# Exploring a nanobody interface with a VOC domain protein

The target is a VOC domain-containing protein from Actinomycetota, or possibly one domain of it.

Target sequence: MEIKGIVWVGTATDRYDEAVAFFRDVLGLDVFHESPNLTVLRTGSGEWVEVFGPGHEHFGEFDRGPVVEFLVDDVPAARAELEARGVAFLHEDHSWNGYTWAHFRGPDGNIYGITSGPYRGGEAA

Starting nanobody, numbered sequentially rather than by an antibody scheme: QVQLQESGGGLVQAGGSLRLSCAASGSIFFILMDGWYRQAPGKQREFVAISTMGSTDYAGSVKGRFTISRDNAKNTVYLQMNSLEPEDTAVYYCNVGTRLDEYWGQGTQVTVSA

Here is the predicted structure of the unmutated complex.
Amino acid sequence: MEIKGIVWVGTATDRYDEAVAFFRDVLGLDVFHESPNLTVLRTGSGEWVEVFGPGHEHFGEFDRGPVVEFLVDDVPAARAELEARGVAFLHEDHSWNGYTWAHFRGPDGNIYGITSGPYRGGEAA
Amino acid sequence: QVQLQESGGGLVQAGGSLRLSCAASGSIFFILMDGWYRQAPGKQREFVAISTMGSTDYAGSVKGRFTISRDNAKNTVYLQMNSLEPEDTAVYYCNVGTRLDEYWGQGTQVTVSA
Repeated sequence: MEIKGIVWVGTATDRYDEAVAFFRDVLGLDVFHESPNLTVLRTGSGEWVEVFGPGHEHFGEFDRGPVVEFLVDDVPAARAELEARGVAFLHEDHSWNGYTWAHFRGPDGNIYGITSGPYRGGEAA
Repeated sequence: QVQLQESGGGLVQAGGSLRLSCAASGSIFFILMDGWYRQAPGKQREFVAISTMGSTDYAGSVKGRFTISRDNAKNTVYLQMNSLEPEDTAVYYCNVGTRLDEYWGQGTQVTVSA
């Protein structure tokens, strides 16, 4: 497999309003969506940043630091290769509208992920 | 010139259920999120539900009663509304966001009678 970049960062925090204000006002990220327990922001180059509040279903899942997702061509194939090398995945592959992703713990105990989908398409139009 | 069209609204008694559908007239590429909003007479449009990469959030007033979903084969977004209350009466709008753009439907009326 080839790691093609980082395309998504997610963070779960009980300091939700403060974290959202930091990304929006201090870092100046573009707020695409803001609701009580989920905020979606974007970088200037289109990378996604998501903030999860205490009422969100993923709040308990992301229990250590920010989670980053590495772009690969094919999540099932990359997962199989990583599992063969001893990587333990936290759940089955998830899919949504052409996007696929899966999370695992690194040797440091932090959560990482692999993802595939149309993150970098459409620029040439 | 993709258009979104909601359907499935109507009149229902309190405690009942409805499933709203939102179909796109063509392909929408690089979808970032699906959403549902609603607007009651004389009020501002308010958030109902959002889904992005399988992550969801709901307005507090509908959490546990409403479920957003998507069928990619049909290019259709759904809102399953259970245990409906008169306060859920509104025009419901679907929303699909891409990396740089948003698409909105024309709305479908939901009326919940006591």

All structures and outcomes here come from comparing computed models of the complex, and none is measured.

## CDR1 and CDR2

Problem: Binder D34 grazes target W96, while binder D57 hydrogen-bonds to target S35 and the backbone of N37 and L38. Does D34M+D57F strengthen predicted binding?

Solution: No, predicted binding gets weaker, and the variant has no reliable pose. Phenylalanine cannot make the aspartate's hydrogen bonds, a plausible cause, though either mutation could be responsible.

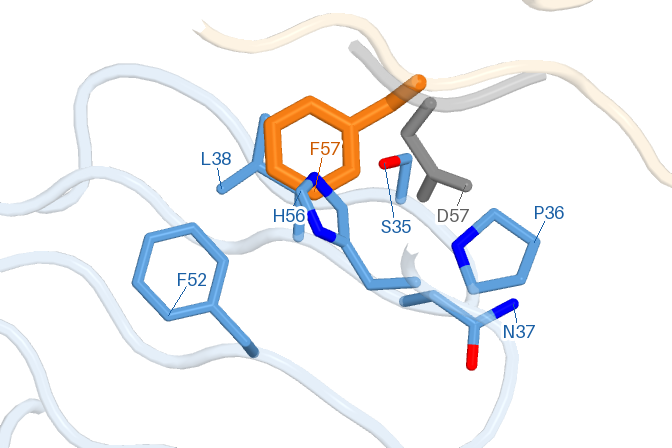
D57F overlaid on the earlier pose near target S35, N37 and L38, with the old side chain gray, the new one orange and target residues blue. The close-ups each come from a single predicted structure, whose polar contacts are dashed; some don't hold up in repeat predictions, and the text doesn't count them.

Problem: Binder L32, in CDR1, rests against target F32 and W48. Does predicted binding get worse or better with L32R?

Solution: Much better, most likely, and this variant becomes the current lead. The arginine lies against target W48, Y99 and Y119. Its long chain and flat, charged tip suit aromatic rings, which may explain the gain.

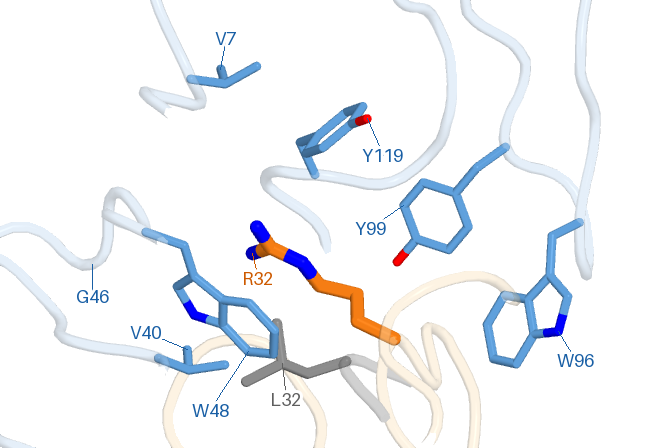
L32R with target W48, Y99 and Y119.

Problem: Binder T52, in CDR2, touches target L38 and hydrogen-bonds to E50. Is the current lead improved by T52R?

Solution: It appears not; predicted binding worsens sharply, and no dependable pose emerges. Although arginine could in principle pair with the glutamate, it is probably too large for a space that fits threonine.

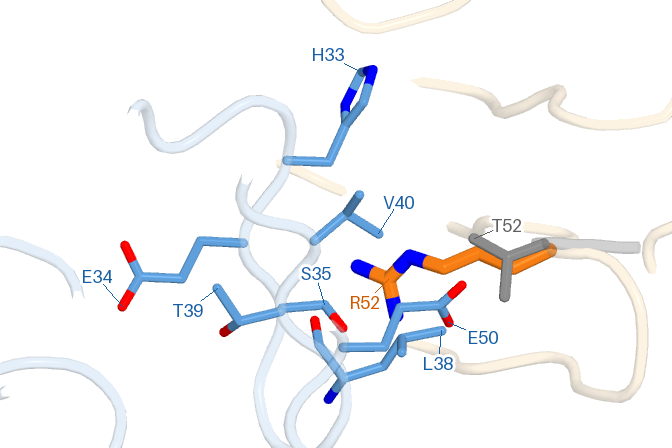
T52R overlaid on the earlier pose near target L38 and E50.

Problem: Binder F30 leans on target P118, G121 and G122, and makes a backbone hydrogen bond to target Y99. Gain, loss or no change from F30R?

Solution: No real change is predicted, so the current lead stays. Arginine keeps the bond to target Y99, touches P118, and hydrogen-bonds to the backbone of R120 and G121. This loop apparently does not require an aromatic partner.

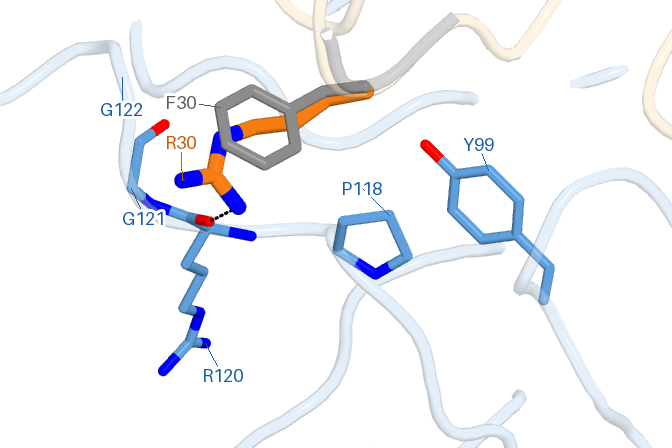
F30R with target Y99, P118, R120 and G121.

## CDR3 and CDR2

Problem: Binder R99, in CDR3, hydrogen-bonds to the target's S45 backbone, touches G46 and E123, and bonds through its own backbone to W48. Is R99Y likely to gain or lose affinity?

Solution: Likely neither; predicted affinity holds, and the mutation is not kept. Tyrosine retains the bond to target W48, finds the V7 backbone, and rests against W48 and Y119. The new contacts may roughly offset the lost ones in this design.

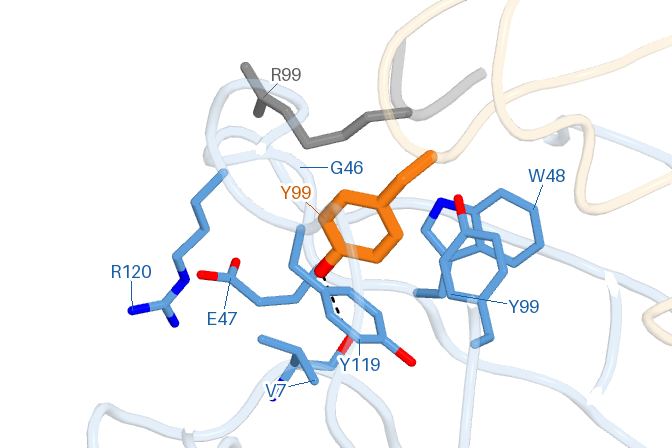
R99Y with target V7, W48 and Y119.

Problem: In CDR2, binder S51 only brushes target W96, and binder Y58 only brushes target P36. Is S51R+Y58L expected to keep, gain or lose binding?

Solution: Likely to keep it, leaving the current lead unchanged. Binder R51 settles against target W96, while binder L58 has no lasting contact. Both positions may be peripheral, or their effects may cancel.

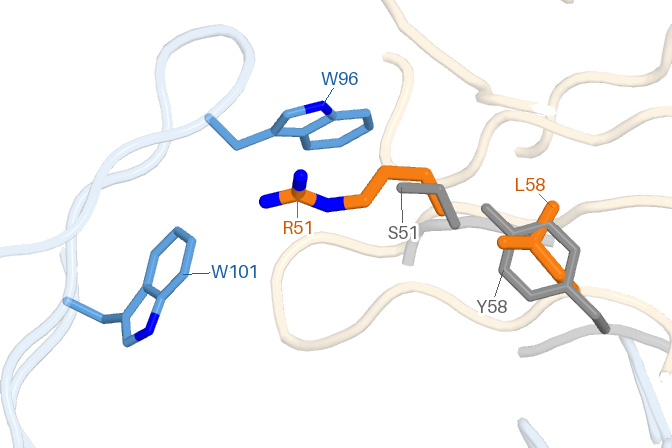
The S51R+Y58L variant near target W96 and W101.

## The aromatic patch and the polar loop

Problem: Binder R32 lies against target W48, Y99 and Y119. Does R32N strengthen predicted binding?

Solution: No, predicted binding gets much weaker. Asparagine still meets target W48 and Y99 but misses Y119, and binder F30 loses its backbone bond to target Y99. Polarity alone seems a poor substitute for arginine's reach and charge.

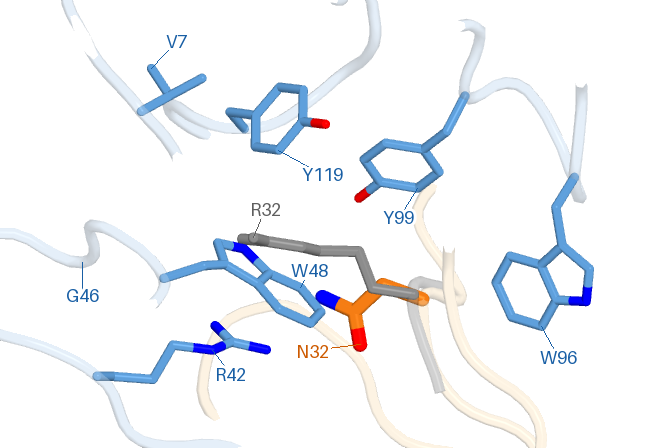
R32N with target W48, Y99 and Y119.

Problem: Binder D57 hydrogen-bonds to target S35 and the backbone of N37 and L38. Does predicted binding get worse or better with D57K?

Solution: Much worse, most likely, with no convincing pose. A carboxylate can accept hydrogen bonds from backbone NH groups and a serine hydroxyl. Lysine's longer, positive side chain is a donor and presumably cannot fill that role.

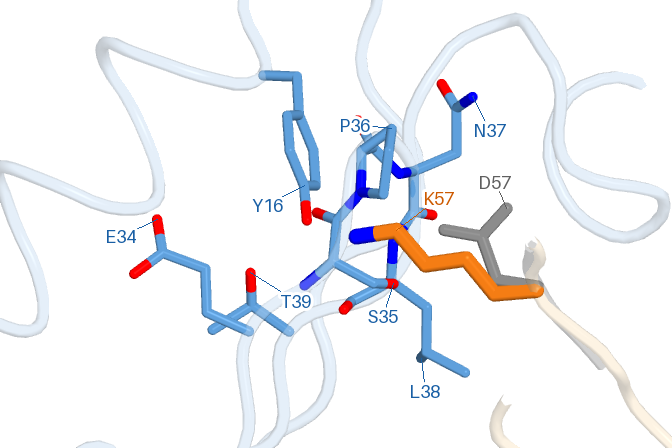
D57K overlaid on the earlier pose near target S35, N37 and L38.

Problem: Binder R32 sits among target W48, Y99 and Y119. Is the current lead improved by R32W?

Solution: It appears not; predicted binding worsens. Tryptophan reaches all of these rings and target W8 too, but binder F30, M33 and D34 lose contacts. Its rigid bulk may displace the surrounding CDR1, and it lacks arginine's charge.

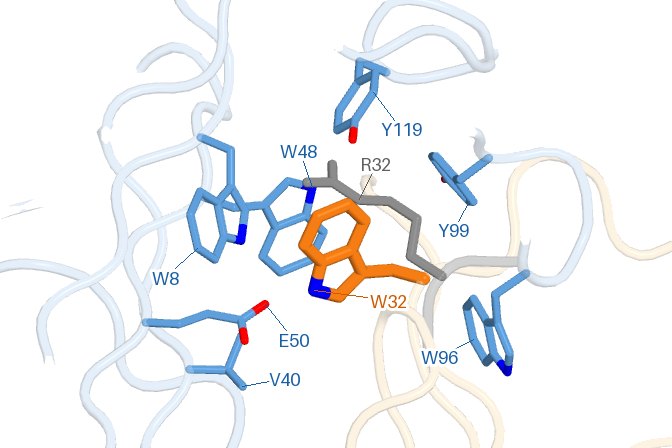
R32W with target W8, W48, Y99 and Y119.

Problem: Binder F30 bonds through its backbone to target Y99 and lays its ring against P118, G121 and G122. Gain, loss or no change from F30I?

Solution: A predicted gain, and F30I joins L32R in the current lead. Isoleucine keeps only the backbone bond, so the contacts do not explain the improvement. A compact, branched residue might suit the shape of CDR1.

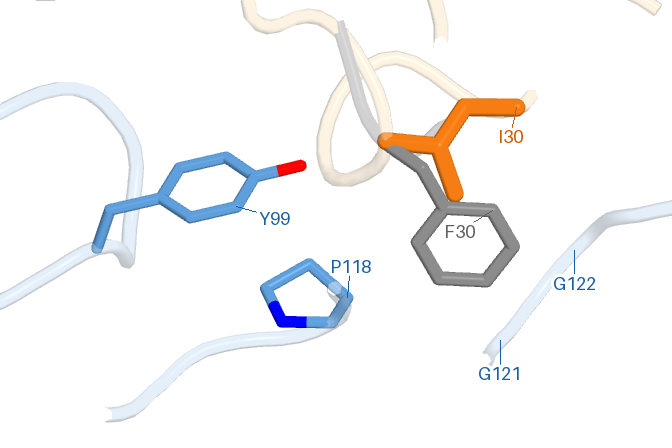
F30I with target Y99, P118, G121 and G122.

## Across the CDR loops

Problem: Binder T98 grazes target F32 and W48. Binder R99 now makes backbone bonds to target R42 and W48, and still bonds to the S45 backbone. Is T98A+R99Y likely to gain or lose affinity?

Solution: Likely to lose a great deal of affinity. Binder A98 remains marginal, while the tyrosine adds contact with target Y119 and R120 but drops the bond to R42. That loss may matter, though this variant cannot separate the mutations.

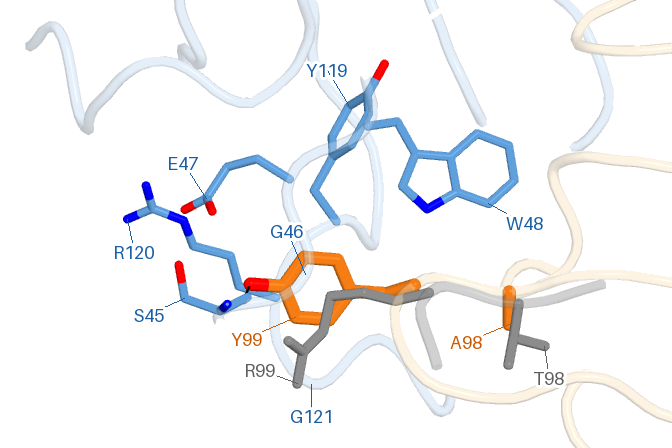
The T98A+R99Y variant near target S45, W48, Y119 and R120.

Problem: In CDR2, binder M53 nestles among target W96, Y99, W101 and Y119, and binder G54 skims target W96. Is M53L+G54H expected to keep, gain or lose binding?

Solution: Likely to lose it by a wide margin. Leucine exchanges target W96 and W101 for W48. Histidine meets target W8 and W101 and hydrogen-bonds to E69 and Y119, but several CDR1 contacts disappear. Added bulk or lost flexibility may shift the binder, and neither mutation can be singled out.

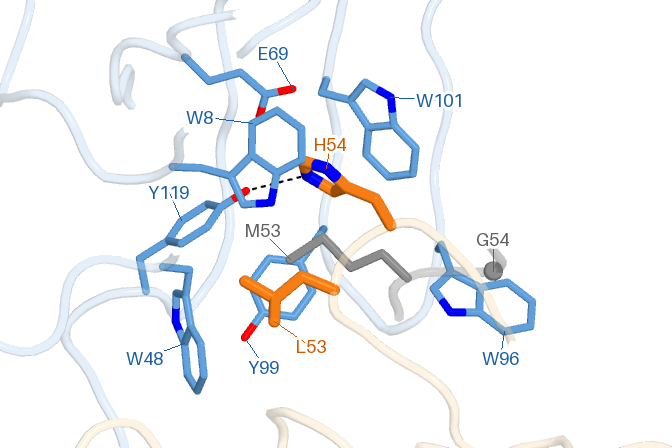
M53L+G54H with target W8, W48, E69, W96, W101 and Y119.

Problem: Binder R32 contacts target W48, Y99 and Y119, and binder R99 hydrogen-bonds to target R42, S45 and W48. Does R32Y+R99Y strengthen predicted binding?

Solution: No, predicted binding gets far weaker. Binder Y32 trades target Y119 for V40, and binder Y99 keeps the bond to target R42 but loses those to S45 and W48. Either change could account for the drop.

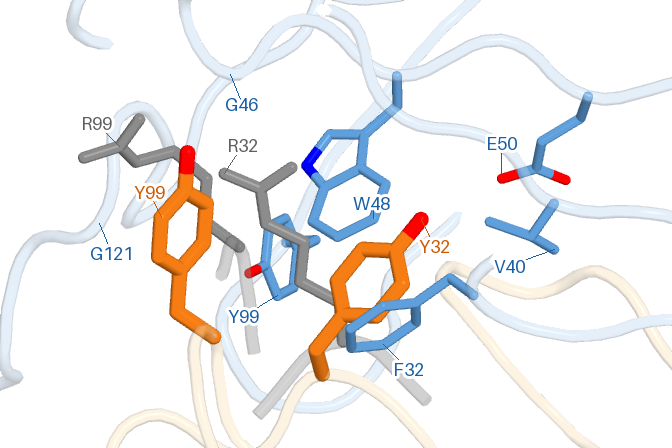
R32Y+R99Y with target V40, W48, Y99 and G121.

Problem: The backbones of binder I30 and I31 hydrogen-bond to target Y99 and N97, respectively. Does predicted binding get worse or better with I30L+I31P?

Solution: Far worse, most likely, and the binder has no well-defined placement. Proline lacks a backbone NH and restricts loop shape, so it could disrupt this pairing, though the leucine may contribute.

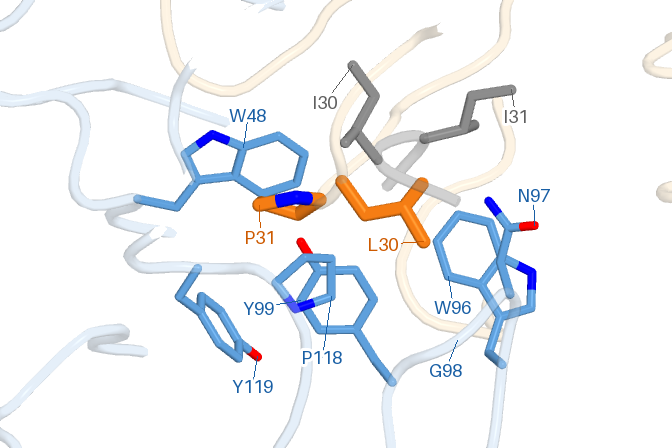
I30L+I31P near target W96, N97 and Y99.

Problem: Binder D34 touches target W96, and binder D57 fits against target S35, N37 and L38, hydrogen-bonding to each. Is the current lead improved by D34I+D57E?

Solution: It appears not; predicted binding worsens greatly. Isoleucine still touches target W96, and glutamate keeps the hydrogen bonds but fits less closely against S35 and L38. Its extra length may push the loop away, or the isoleucine may be responsible.

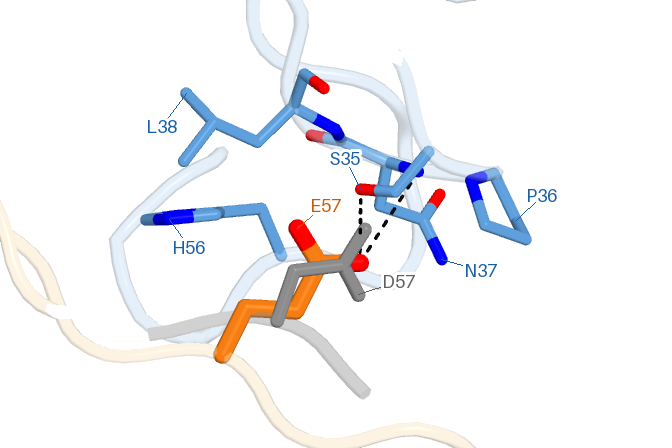
D57E with target S35, N37 and L38.

Problem: Binder R32 spans target W48, Y99 and Y119. Gain, loss or no change from R32L, which restores the starting residue?

Solution: A large predicted loss. Like asparagine, leucine touches target W48 and Y99 but not Y119. Tryptophan reached Y119 and cost less, which suggests that reach matters, with arginine's charge or flexibility adding something more.

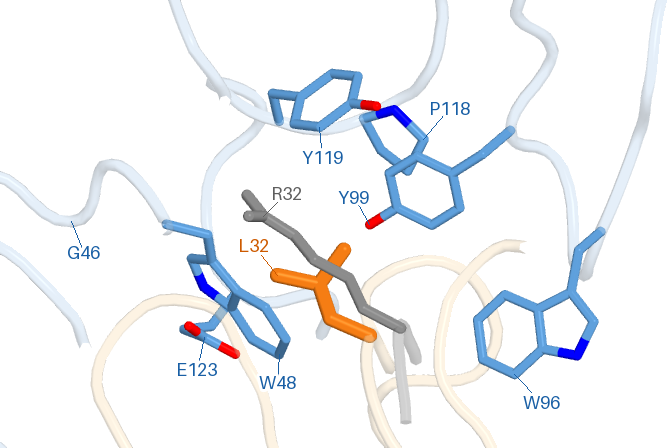
R32L with target W48, Y99 and Y119.

Problem: Binder R99 makes backbone bonds to target R42 and W48 and bonds to the S45 backbone. Is R99Y alone likely to gain or lose affinity, now that the current lead carries F30I?

Solution: Likely to lose much of its affinity. Tyrosine bonds to the backbone of target V7 and G46 and keeps the W48 bond, but gives up R42 and S45. When this mutation was neutral, the arginine had no bond to target R42, so there may now be more to lose.

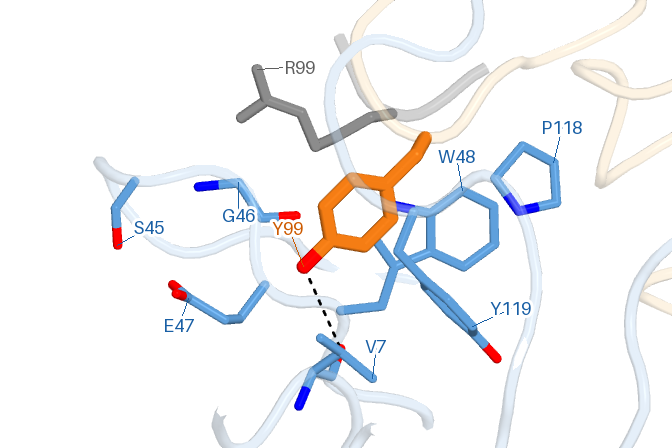
R99Y with target V7, S45, G46, W48 and Y119.

Problem: Binder S55, in CDR2, hydrogen-bonds to target H56. Is S55Y expected to keep, gain or lose binding?

Solution: Likely to lose it badly, with no trustworthy pose. Tyrosine also has a hydroxyl, but carries it on a large ring that probably cannot fit here.

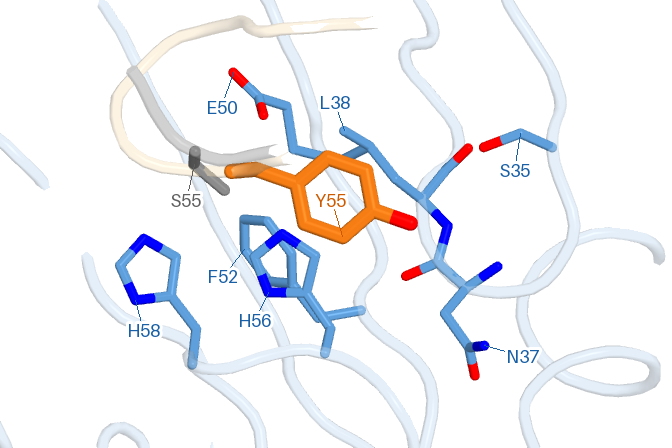
S55Y overlaid on the earlier pose near target F52, H56 and H58.

Problem: Binder F29, in CDR1, rests on target P118, and binder E102, in CDR3, rests on target F32. Does F29Y+E102K strengthen predicted binding?

Solution: Yes, it strengthens predicted binding, and both mutations enter the current lead. Tyrosine stays on target P118, while lysine keeps its contact with target F32 and adds a hydrogen bond to that residue's backbone. Binder S55, T56 and K63 also gain contacts around target G55, H56 and H58. The lysine's bond may help, but neither mutation is tested alone.

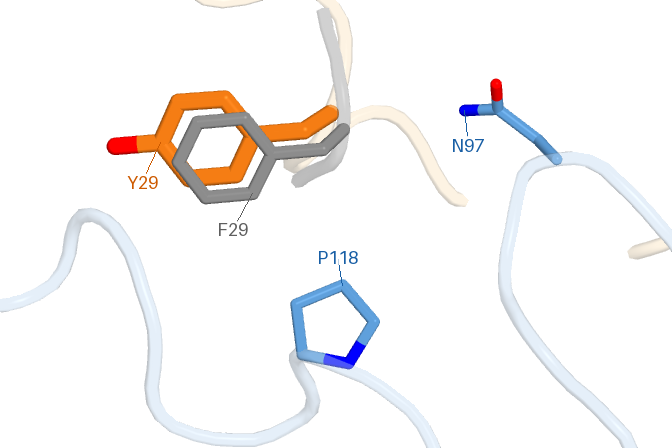
F29Y with target N97 and P118.

## The whole interface

The best design carries F29Y+F30I+L32R+E102K. It has a confidently modelled interface and is predicted to bind far better than the starting nanobody.

Final sequence: QVQLQESGGGLVQAGGSLRLSCAASGSIYIIRMDGWYRQAPGKQREFVAISTMGSTDYAGSVKGRFTISRDNAKNTVYLQMNSLEPEDTAVYYCNVGTRLDKYWGQGTQVTVSA

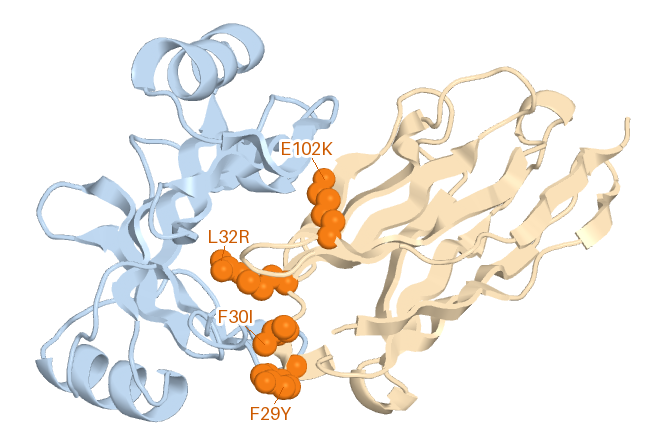
The final complex, with the target pale blue, the binder pale orange and side chains that differ from the start as orange spheres.

## What this target wants

The predictions most clearly favor arginine at binder position 32, reaching across target W48, Y99 and Y119. Shorter side chains and tryptophan do worse. Nearby, they favor isoleucine over phenylalanine at binder position 30, and a CDR1 backbone free to hydrogen-bond to the target around N97.

In the binder's CDR2, they favor small polar residues: T52 for target E50, S55 for target H56, and D57 for target S35, N37 and L38. Flexible M53 beside G54 suits target W96, Y99 and W101, although those binder positions are only tested together.

In the binder's CDR3, they favor keeping R99 once I30 is present. K102 is favored together with Y29 in CDR1.

The predictions argue against bulk at binder positions 52 and 55, positive charge at 57 and, less certainly, proline at 31. Extra contacts are no guarantee of a gain, especially when they displace existing ones.